The target is a PPPDE domain-containing protein from Hypocreales fungi, and the sequence used may represent a single domain of it.

Target sequence: MPGETKYKIYVAVHKGDPVDFSKFRHTGLWCVPEDGSSHYYFHVKGLTGAFAFERRKNFDPTTSRTFAKKVRVGKTRHPLTSSELSRQMESVDVLNYDAEFNCQQWVDFALRTLYHAGYLTGEQYDTGLNGMIDATMEAEDEMLA

Starting binder, an 83-residue minibinder: MRSREEAIEIIREFFKNNELTKEFLEKVKEKIKDMSQSRKERVLEFLIQLRQYPELVDTQLEIISERDPELLKDVAEIVKELQ

Computed backbone of the complex, before any changes:
């Protein structure tokens, strides 16, 4: 099927700098196509109340100075185009009116969106979410008491 | 006593001219110790995330000046006093 491929899905987790707090560890969704075509990094960036969605074509988050680890979610159940993948990610709400919303919750919603659309199983969603939580809890510094 | 525009400029100049170090953040923690837990977290988030996204500083400052002008004012006073 032209232009369609399965994607290996990872959650990329980044350390904080100059301090590394679990709540503020940055996360994004890294989608790597099996067919060797363009890969994509999806995330929201900014502050609480002012997050902005961004898609980065051919950005490898493992090259970031602050990269901590990648959490393997798994391979999409069905092939899809990069356009359909992007449409799915662009549909994920960016809840700037919610003081509890952050980049980690955006990734949870993005994984849930792919699960809901049939591209991930419930087990893959659980693995990705729990893996992200565990990876953020590896943060080296304690925030406030 | 600071206007919104003055606070924005103070913060912009801070990120332009200074490094946000772990030592500076320890001074911030001491200065904000009497704030509520949620307010402390907002101040720290503000500093850490603006450092992470320098290309967004102007946009973020504008949004926060409308949504939480007291946070903007608090952060401006903190960075002015401690740098």
């Amino acid at each position: 099927m032209p232009g369609e491929t399965k994607y290996k899905i990872y959650v990329a987790v980044h350390k904080g700098d100059p301090v590394d707090f679990s709540k503020f560890r940055h996360t994004g969704l890294w989608c790597v196509p099996e067919d060797g075509s363009s890969h994509y990094y999806f995330h929201v960036k900014g502050l609480t109340g002012a997050f902005a969605f961004e898609r980065r074509k051919n950005f490898d988050p493992t090259t970031s100075r602050t990269f901590a680890k990648k959490v393997r979610v798994g391979k999409t159940r069905h092939p899809l185009t990069s356009s359909e993948l992007s449409r799915q990610m662009e549909s994920v709400d960016v809840l700037n009116y919610d003081a509890e919303f952050n980049c980690q919750q955006w990734v949870d919603f993005a994984l849930r969106t792919l699960y809901h659309a049939g591209y991930l199983t419930g087990e893959q969603y659980d693995t990705g979410l729990n893996g992200m939580i565990d990876a953020t809890m590896e943060a080296e510094d304690e925030m406030l008491a | 006593m600071r206007s919104r525009e003055e606070a924005i400029e103070i913060i912009r100049e801070f990120f332009k001219n200074n490094e946000l170090t772990k030592e500076f953040l320890e001074k911030v923690k001491e200065k904000i110790k009497d704030m509520s837990q949620s307010r402390k977290e907002r101040v720290l988030e503000f500093l850490i995330q603006l450092r992470q996204y320098p290309e967004l500083v102007d946009t973020q400052l504008e949004i926060i000046s409308e949504r939480d002008p007291e946070l903007l004012k608090d952060v401006a006073e903190i960075v002015k006093e401690l740098q």

The site on the target centered on the loop from G46 to F51 and the strand residues H26 and K45. It extended across the helical residues K23 and F24 to the D17–V19 loop and to E142–L144 near the chain's end. The binder faced it with its second, third and fourth helices. All structures and outcomes described here were computed, and none was measured.

When R51F and R67N were introduced together into the starting design, predicted binding weakened. Binder R51, in helix 3, had formed a salt bridge with target D17, while R67, in helix 4, had hydrogen-bonded to the backbone of target G49 and N96. Neither replacement kept a consistent contact. Phenylalanine has no charge to offer and asparagine has less reach, so either could have contributed.

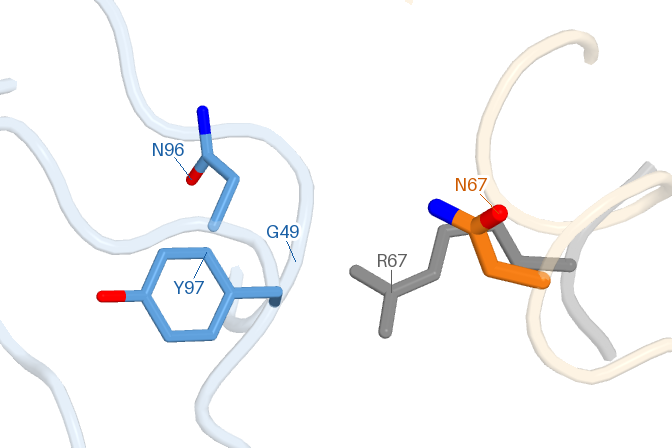
R67N near target G49, N96 and Y97, with the old side chain gray, the new one orange and target residues blue. Dashes in these pictures mark polar contacts in a single prediction; some don't hold up in repeat predictions, and the text doesn't count them.

The prediction for E45T with R67Y was a loss of binding. Binder E45, in helix 3, had rested against target F24 and hydrogen-bonded to both the side chain and backbone of T48. Threonine may be too short for that role, and tyrosine lacks arginine's flexible, charged tip. No reliable bound arrangement emerged, leaving these explanations tentative.

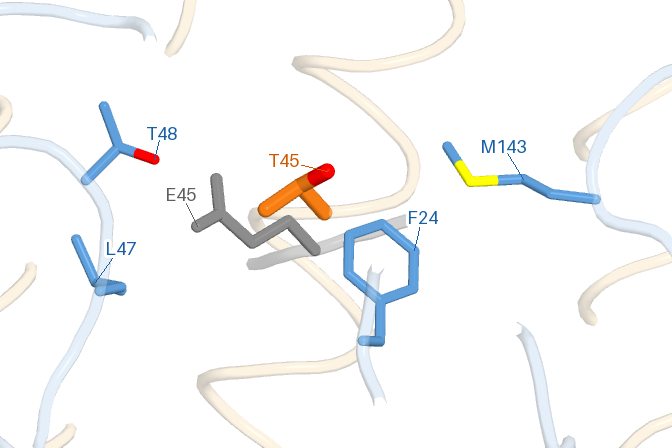
E45T with target F24, L47, T48 and M143.

For the Y53F variant, predicted affinity improved greatly. In the binder loop between helices 3 and 4, tyrosine had hydrogen-bonded to target H26 and touched K45 and G46. Phenylalanine, which lacks only the hydroxyl, lay against H26 and K45. A hydroxyl must shed water to enter an interface, and its hydrogen bond may not have repaid that cost. This variant became the working design.

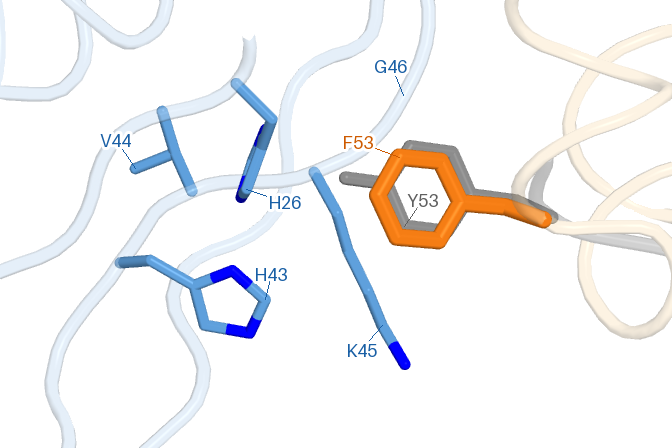
Y53F with target H26, H43, K45 and G46.

In the variant combining Q37F and R67Y, modelled recognition of the target was poorer than in the working design. At binder position 37, in helix 3, phenylalanine turned a glancing contact with target L144 into a fuller one. Y67 lay against target G49 without arginine's backbone hydrogen bond, and binder K29 lost contact with L144. The added nonpolar contact apparently did not cover these losses.

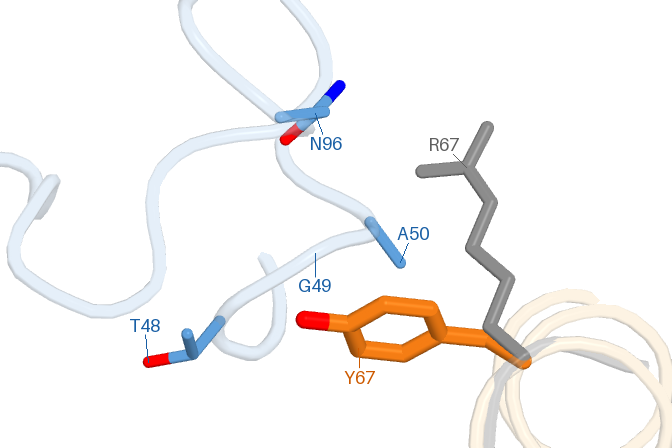
R67Y with target T48, G49, A50 and N96.

Carrying R51E, the binder was predicted to interact far more weakly. In the working design, R51 touched target P18 and held D17 through a salt bridge and a backbone hydrogen bond. Glutamate only grazed D17, and binder K29 again left target L144. Although arginine sat near the like-charged target R65, reversing its charge did not help, suggesting that pairing with D17 mattered more.

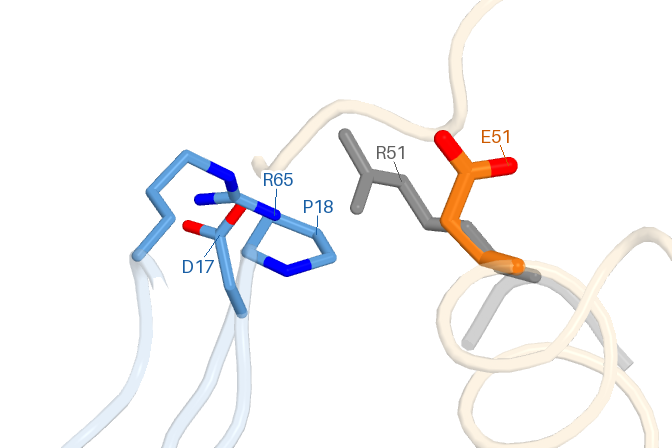
R51E with target D17, P18 and R65.

When F46G and R51E were introduced together, predicted binding fell sharply. No dependable model of the complex was obtained. Binder F46 had lain against target L47, and glycine both removes that side chain and tends to destabilize helices. Because R51E had been very costly alone, however, this variant could not establish the value of F46.

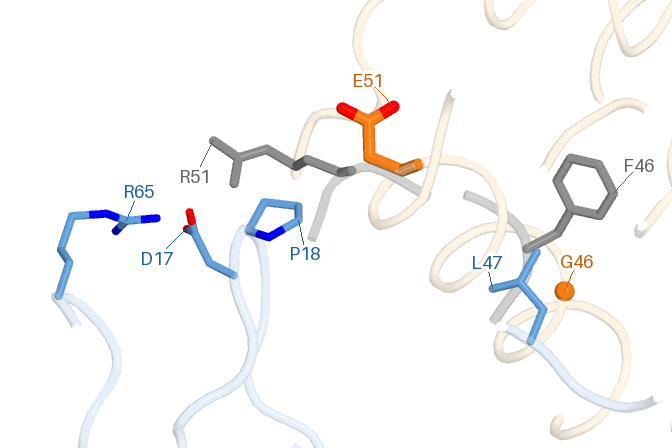
R51E and F46G with target D17, P18, L47 and R65.

The computed result for L25V with L56V was a gain in binding. In binder helix 2, V25 kept leucine's contact with target V19 but gave up P18. In helix 4, V56 still touched target K45. Binder K29 exchanged its contact with target L144 for a hydrogen bond to the E142 backbone. Smaller side chains may have let the helices settle better, though neither substitution was tested alone. Both joined Y53F in the working design.

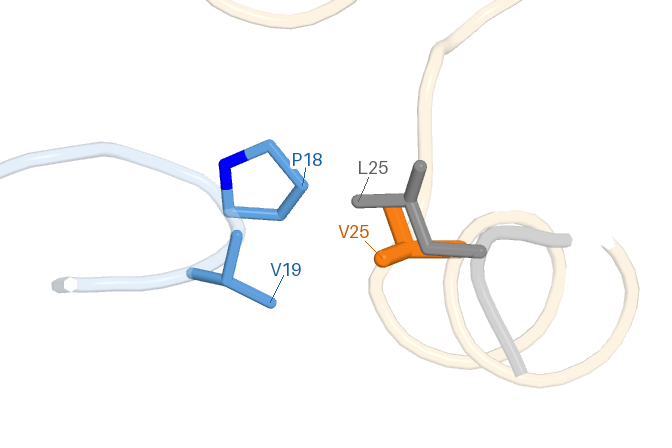
L25V with target P18 and V19.

For the variant with L20R and F53L, predicted affinity declined steeply. The binder's loop residue L20 had touched target P18, whereas arginine found no lasting partner. L53 kept target H26 but traded K45 for Y41 and F59. The whole binder moved, losing the contacts of its V25 and K29 with target V19 and E142. The flat ring at 53 may have helped seat it, although L20R could also have caused the movement.

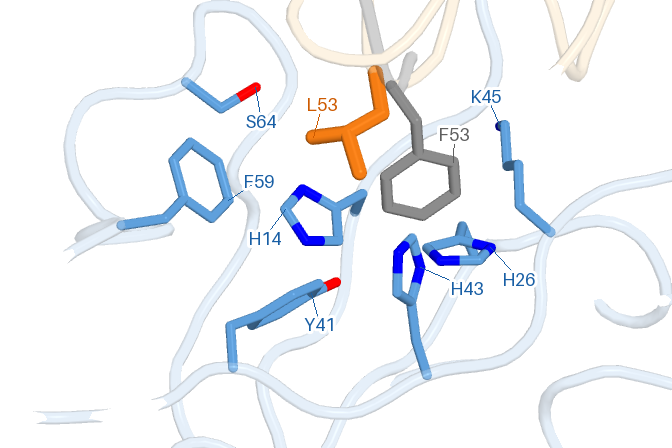
F53L with target H26, Y41, K45 and F59, the old binder laid onto the new pose.

In the variant carrying V25F and R42H, predicted recognition was far poorer. Binder F25 still met target V19. In helix 3, however, R42 had lain against target T48 and hydrogen-bonded to its backbone, while histidine only brushed T48 and A99. Binder E45 and Q60 also lost contact with target L47, and R67 lost its bond to G49. Extra bulk at 25 or shorter reach at 42 may have loosened the hold on this loop.

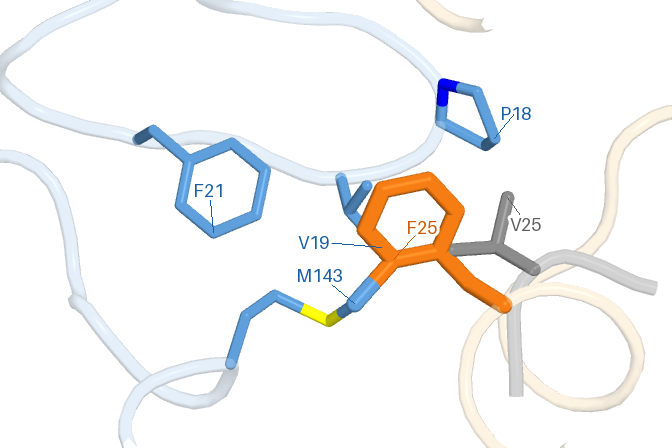
V25F with target P18, V19, F21 and M143.

Carrying L50K and Q52A, both in helix 3, the binder formed a weaker predicted interaction. L50 had rested against target L47, and Q52 had skimmed target H14, H26 and T66. Neither replacement stayed in contact. Despite new contacts elsewhere, the salt bridge from binder E55 to target K45 also disappeared. Placing a charge beside the nonpolar L47 was a plausible cause, though it was not isolated.

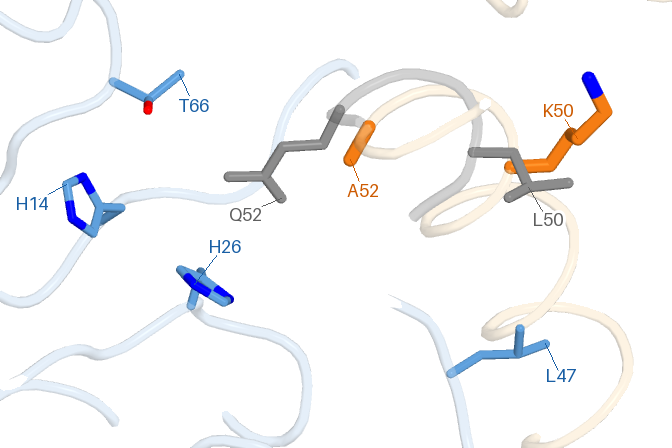
Q52A and L50K with target H14, H26, L47 and T66.

When E41D and I48A were introduced into helix 3, modelled binding weakened greatly. Aspartate, one carbon shorter than glutamate, still touched target M143 but lost the salt bridge to K23. Binder I48 had nestled against target V19 and F24, which alanine did not reach. The variant thus gave up both a charge pair and hydrophobic contact, in unknown shares of the cost.

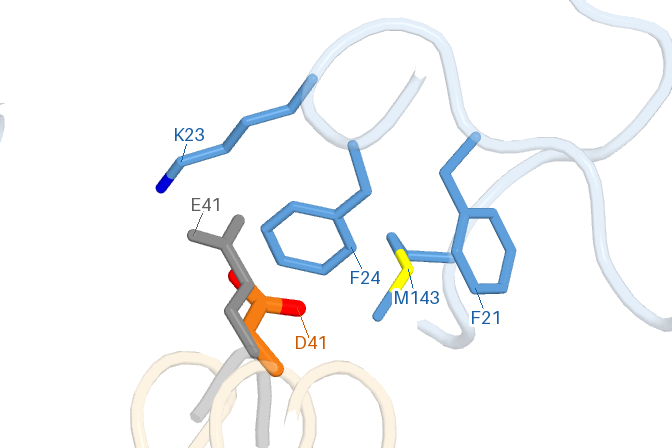
E41D with target F21, K23, F24 and M143.

The prediction for Q60G was essentially no change in binding. Binder Q60, in helix 4, had lain along target G46, L47 and A50, hydrogen-bonding to the backbone of the latter two. Glycine kept only faint contact, but binder Q49 gained hydrogen bonds to target T48, which may have compensated. Even a well-connected residue could be replaceable. The working design kept Q60.

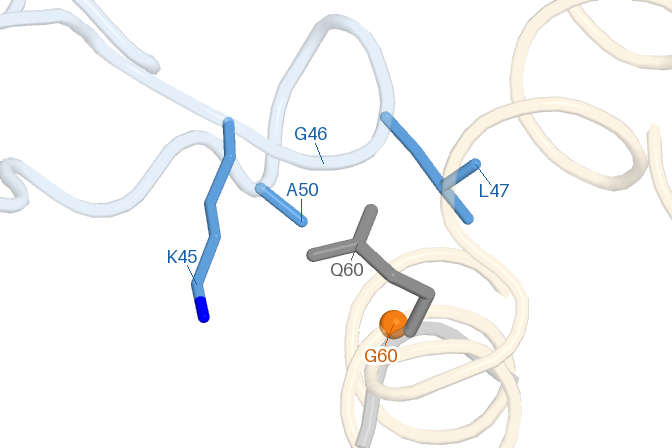
Q60G with target K45, G46, L47 and A50.

For the variant with K29L and I48M, predicted affinity held steady. Leucine in binder helix 2 could not maintain lysine's hydrogen bond to the target E142 backbone. The flexible M48 left target F24 and stretched along G16 to V19, while binder L44 picked up F24. Gains and losses may have balanced, and neither substitution was kept.

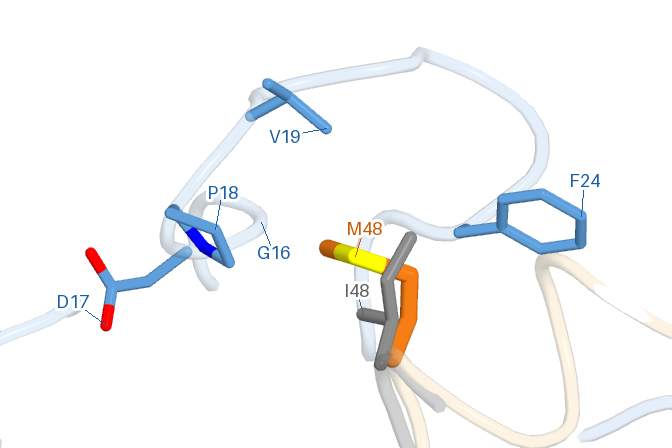
I48M with target G16, D17, P18, V19 and F24.

In the variant combining K22M and E45S, computed recognition was poorer. Methionine in binder helix 2 touched target V19, as lysine had. S45 retained target F24 but lost glutamate's contact with L47 and its hydrogen bonds to T48. Binder Q49 bonded to T48 instead, apparently without making up the difference. As with the earlier threonine, short reach at 45 was a reasonable suspect, though both came with a second substitution.

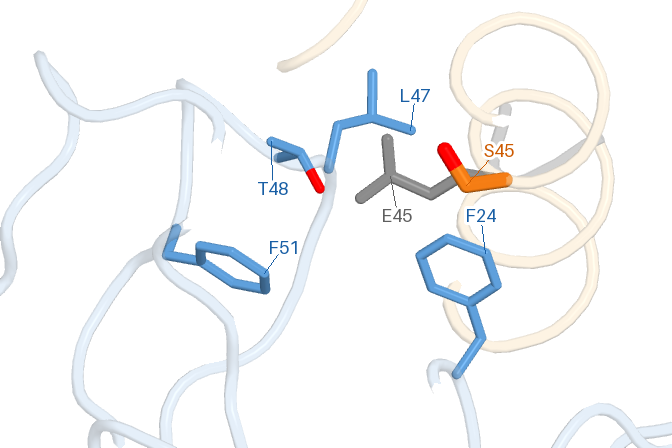
E45S with target F24, L47, T48 and F51.

Carrying K40R, the binder roughly matched the working design in predicted binding. Lysine at this helix 3 position had no persistent target contact by this stage, while arginine reached target L144. A contact at the edge of the site probably buried too little surface to matter, and K40 stayed.

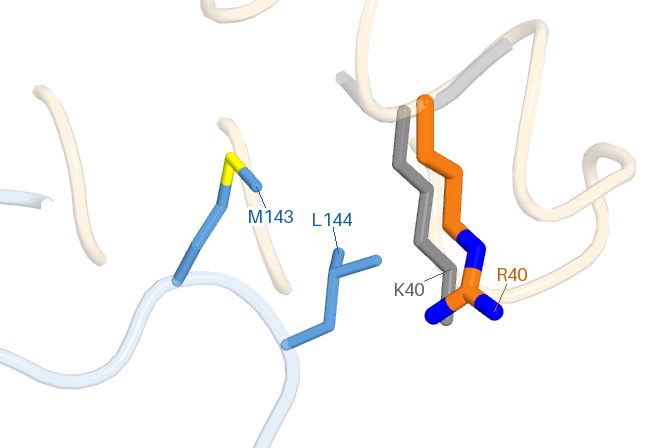
K40R with target M143 and L144.

When Q37L was introduced, predicted binding was essentially unchanged. Leucine lay against target L144 more fully than glutamine had. The nonpolar pairing was chemically sensible, but L144 is near the chain's end and may be too mobile to reward it. The substitution was not carried forward.

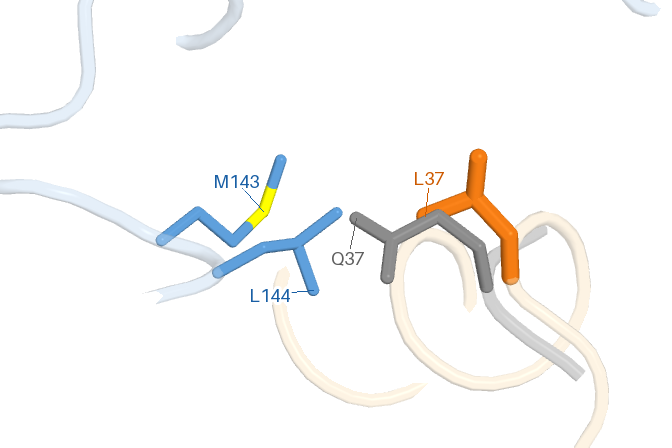
Q37L with target M143 and L144.

The modelled outcome for L44N with E55K was a large loss of binding. Binder L44, in helix 3, had touched target M143, and E55, in helix 4, had formed a salt bridge with target K45. The substitutions would put a polar amide beside a nonpolar partner and a positive charge opposite another. Both seemed unfavorable, but no trustworthy bound structure was available to check this.

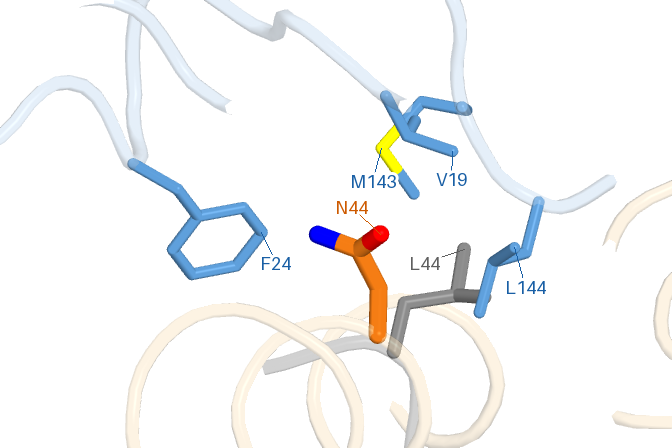
L44N with target V19, F24, M143 and L144.

For the variant with L44V and F46L, predicted affinity declined. Binder V44 touched target F21 and L144 in place of M143, L46 still met target L47, and binder K29 lost its bond to target E142. Both positions stayed hydrophobic, so the smaller side chains may simply have fitted less closely. The contacts did not reveal which mattered more.

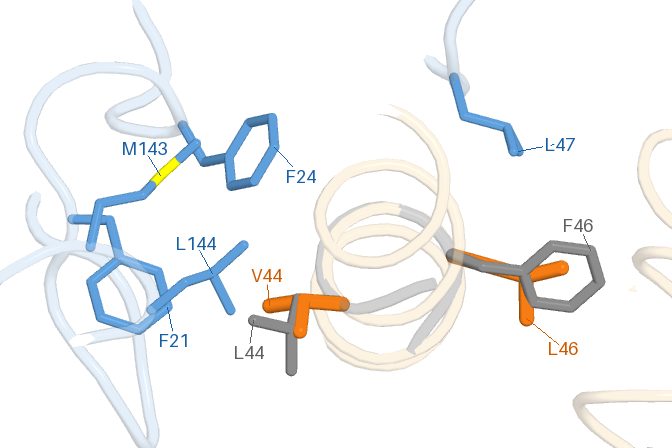
L44V and F46L with target F21, F24, L47, M143 and L144.

In the V25I variant, predicted recognition was about equal to that of the working design. Isoleucine touched target V19 just as valine had. Both are branched near the backbone, and the extra carbon was apparently tolerated without benefit, so V25 remained.

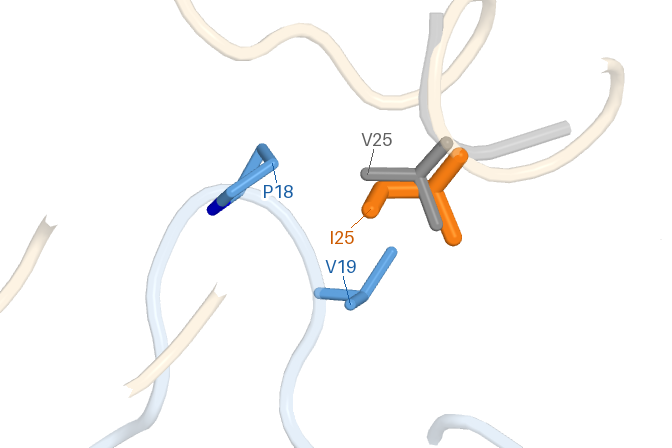
V25I with target P18 and V19.

The best design overall therefore carried L25V, Y53F and L56V. It was predicted to bind far better than the starting design, and its interface was modelled with confidence.

Final binder sequence: MRSREEAIEIIREFFKNNELTKEFVEKVKEKIKDMSQSRKERVLEFLIQLRQFPEVVDTQLEIISERDPELLKDVAEIVKELQ

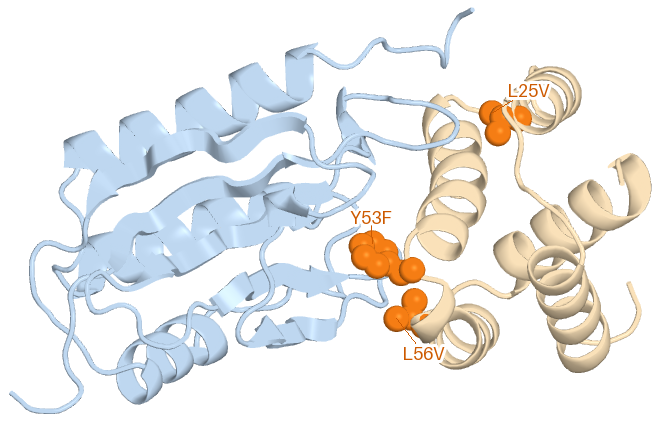
The whole final complex, with the target pale blue, the binder pale orange and side chains that differ from the start shown as orange spheres.

The predictions most clearly favored two features, each supported by a single substitution: phenylalanine over tyrosine at binder position 53, against target H26 and K45, and arginine over glutamate at 51, opposite target D17. Valines at binder positions 25 and 56 were favored as a pair, with isoleucine also acceptable at 25.

Less directly, because the evidence came from paired substitutions, the predictions favored long polar side chains on the binder: E45 and R42 for target T48, and R67 for the G49 backbone. They also favored binder E41 and E55 opposite target K23 and K45. Nonpolar target surfaces were best met by sizeable hydrophobic binder residues, namely F46 and L50 at L47, L44 at M143, and isoleucine or possibly methionine at 48 beside V19.

The changes to avoid, by these predictions, were reversing the charges that pair with the target, shortening the side chains that reach its T48 and G49, and putting polar or very small residues against its hydrophobic patches. Extra contact with target L144 brought no predicted gain, and binder Q60 could be replaced by glycine at little apparent cost.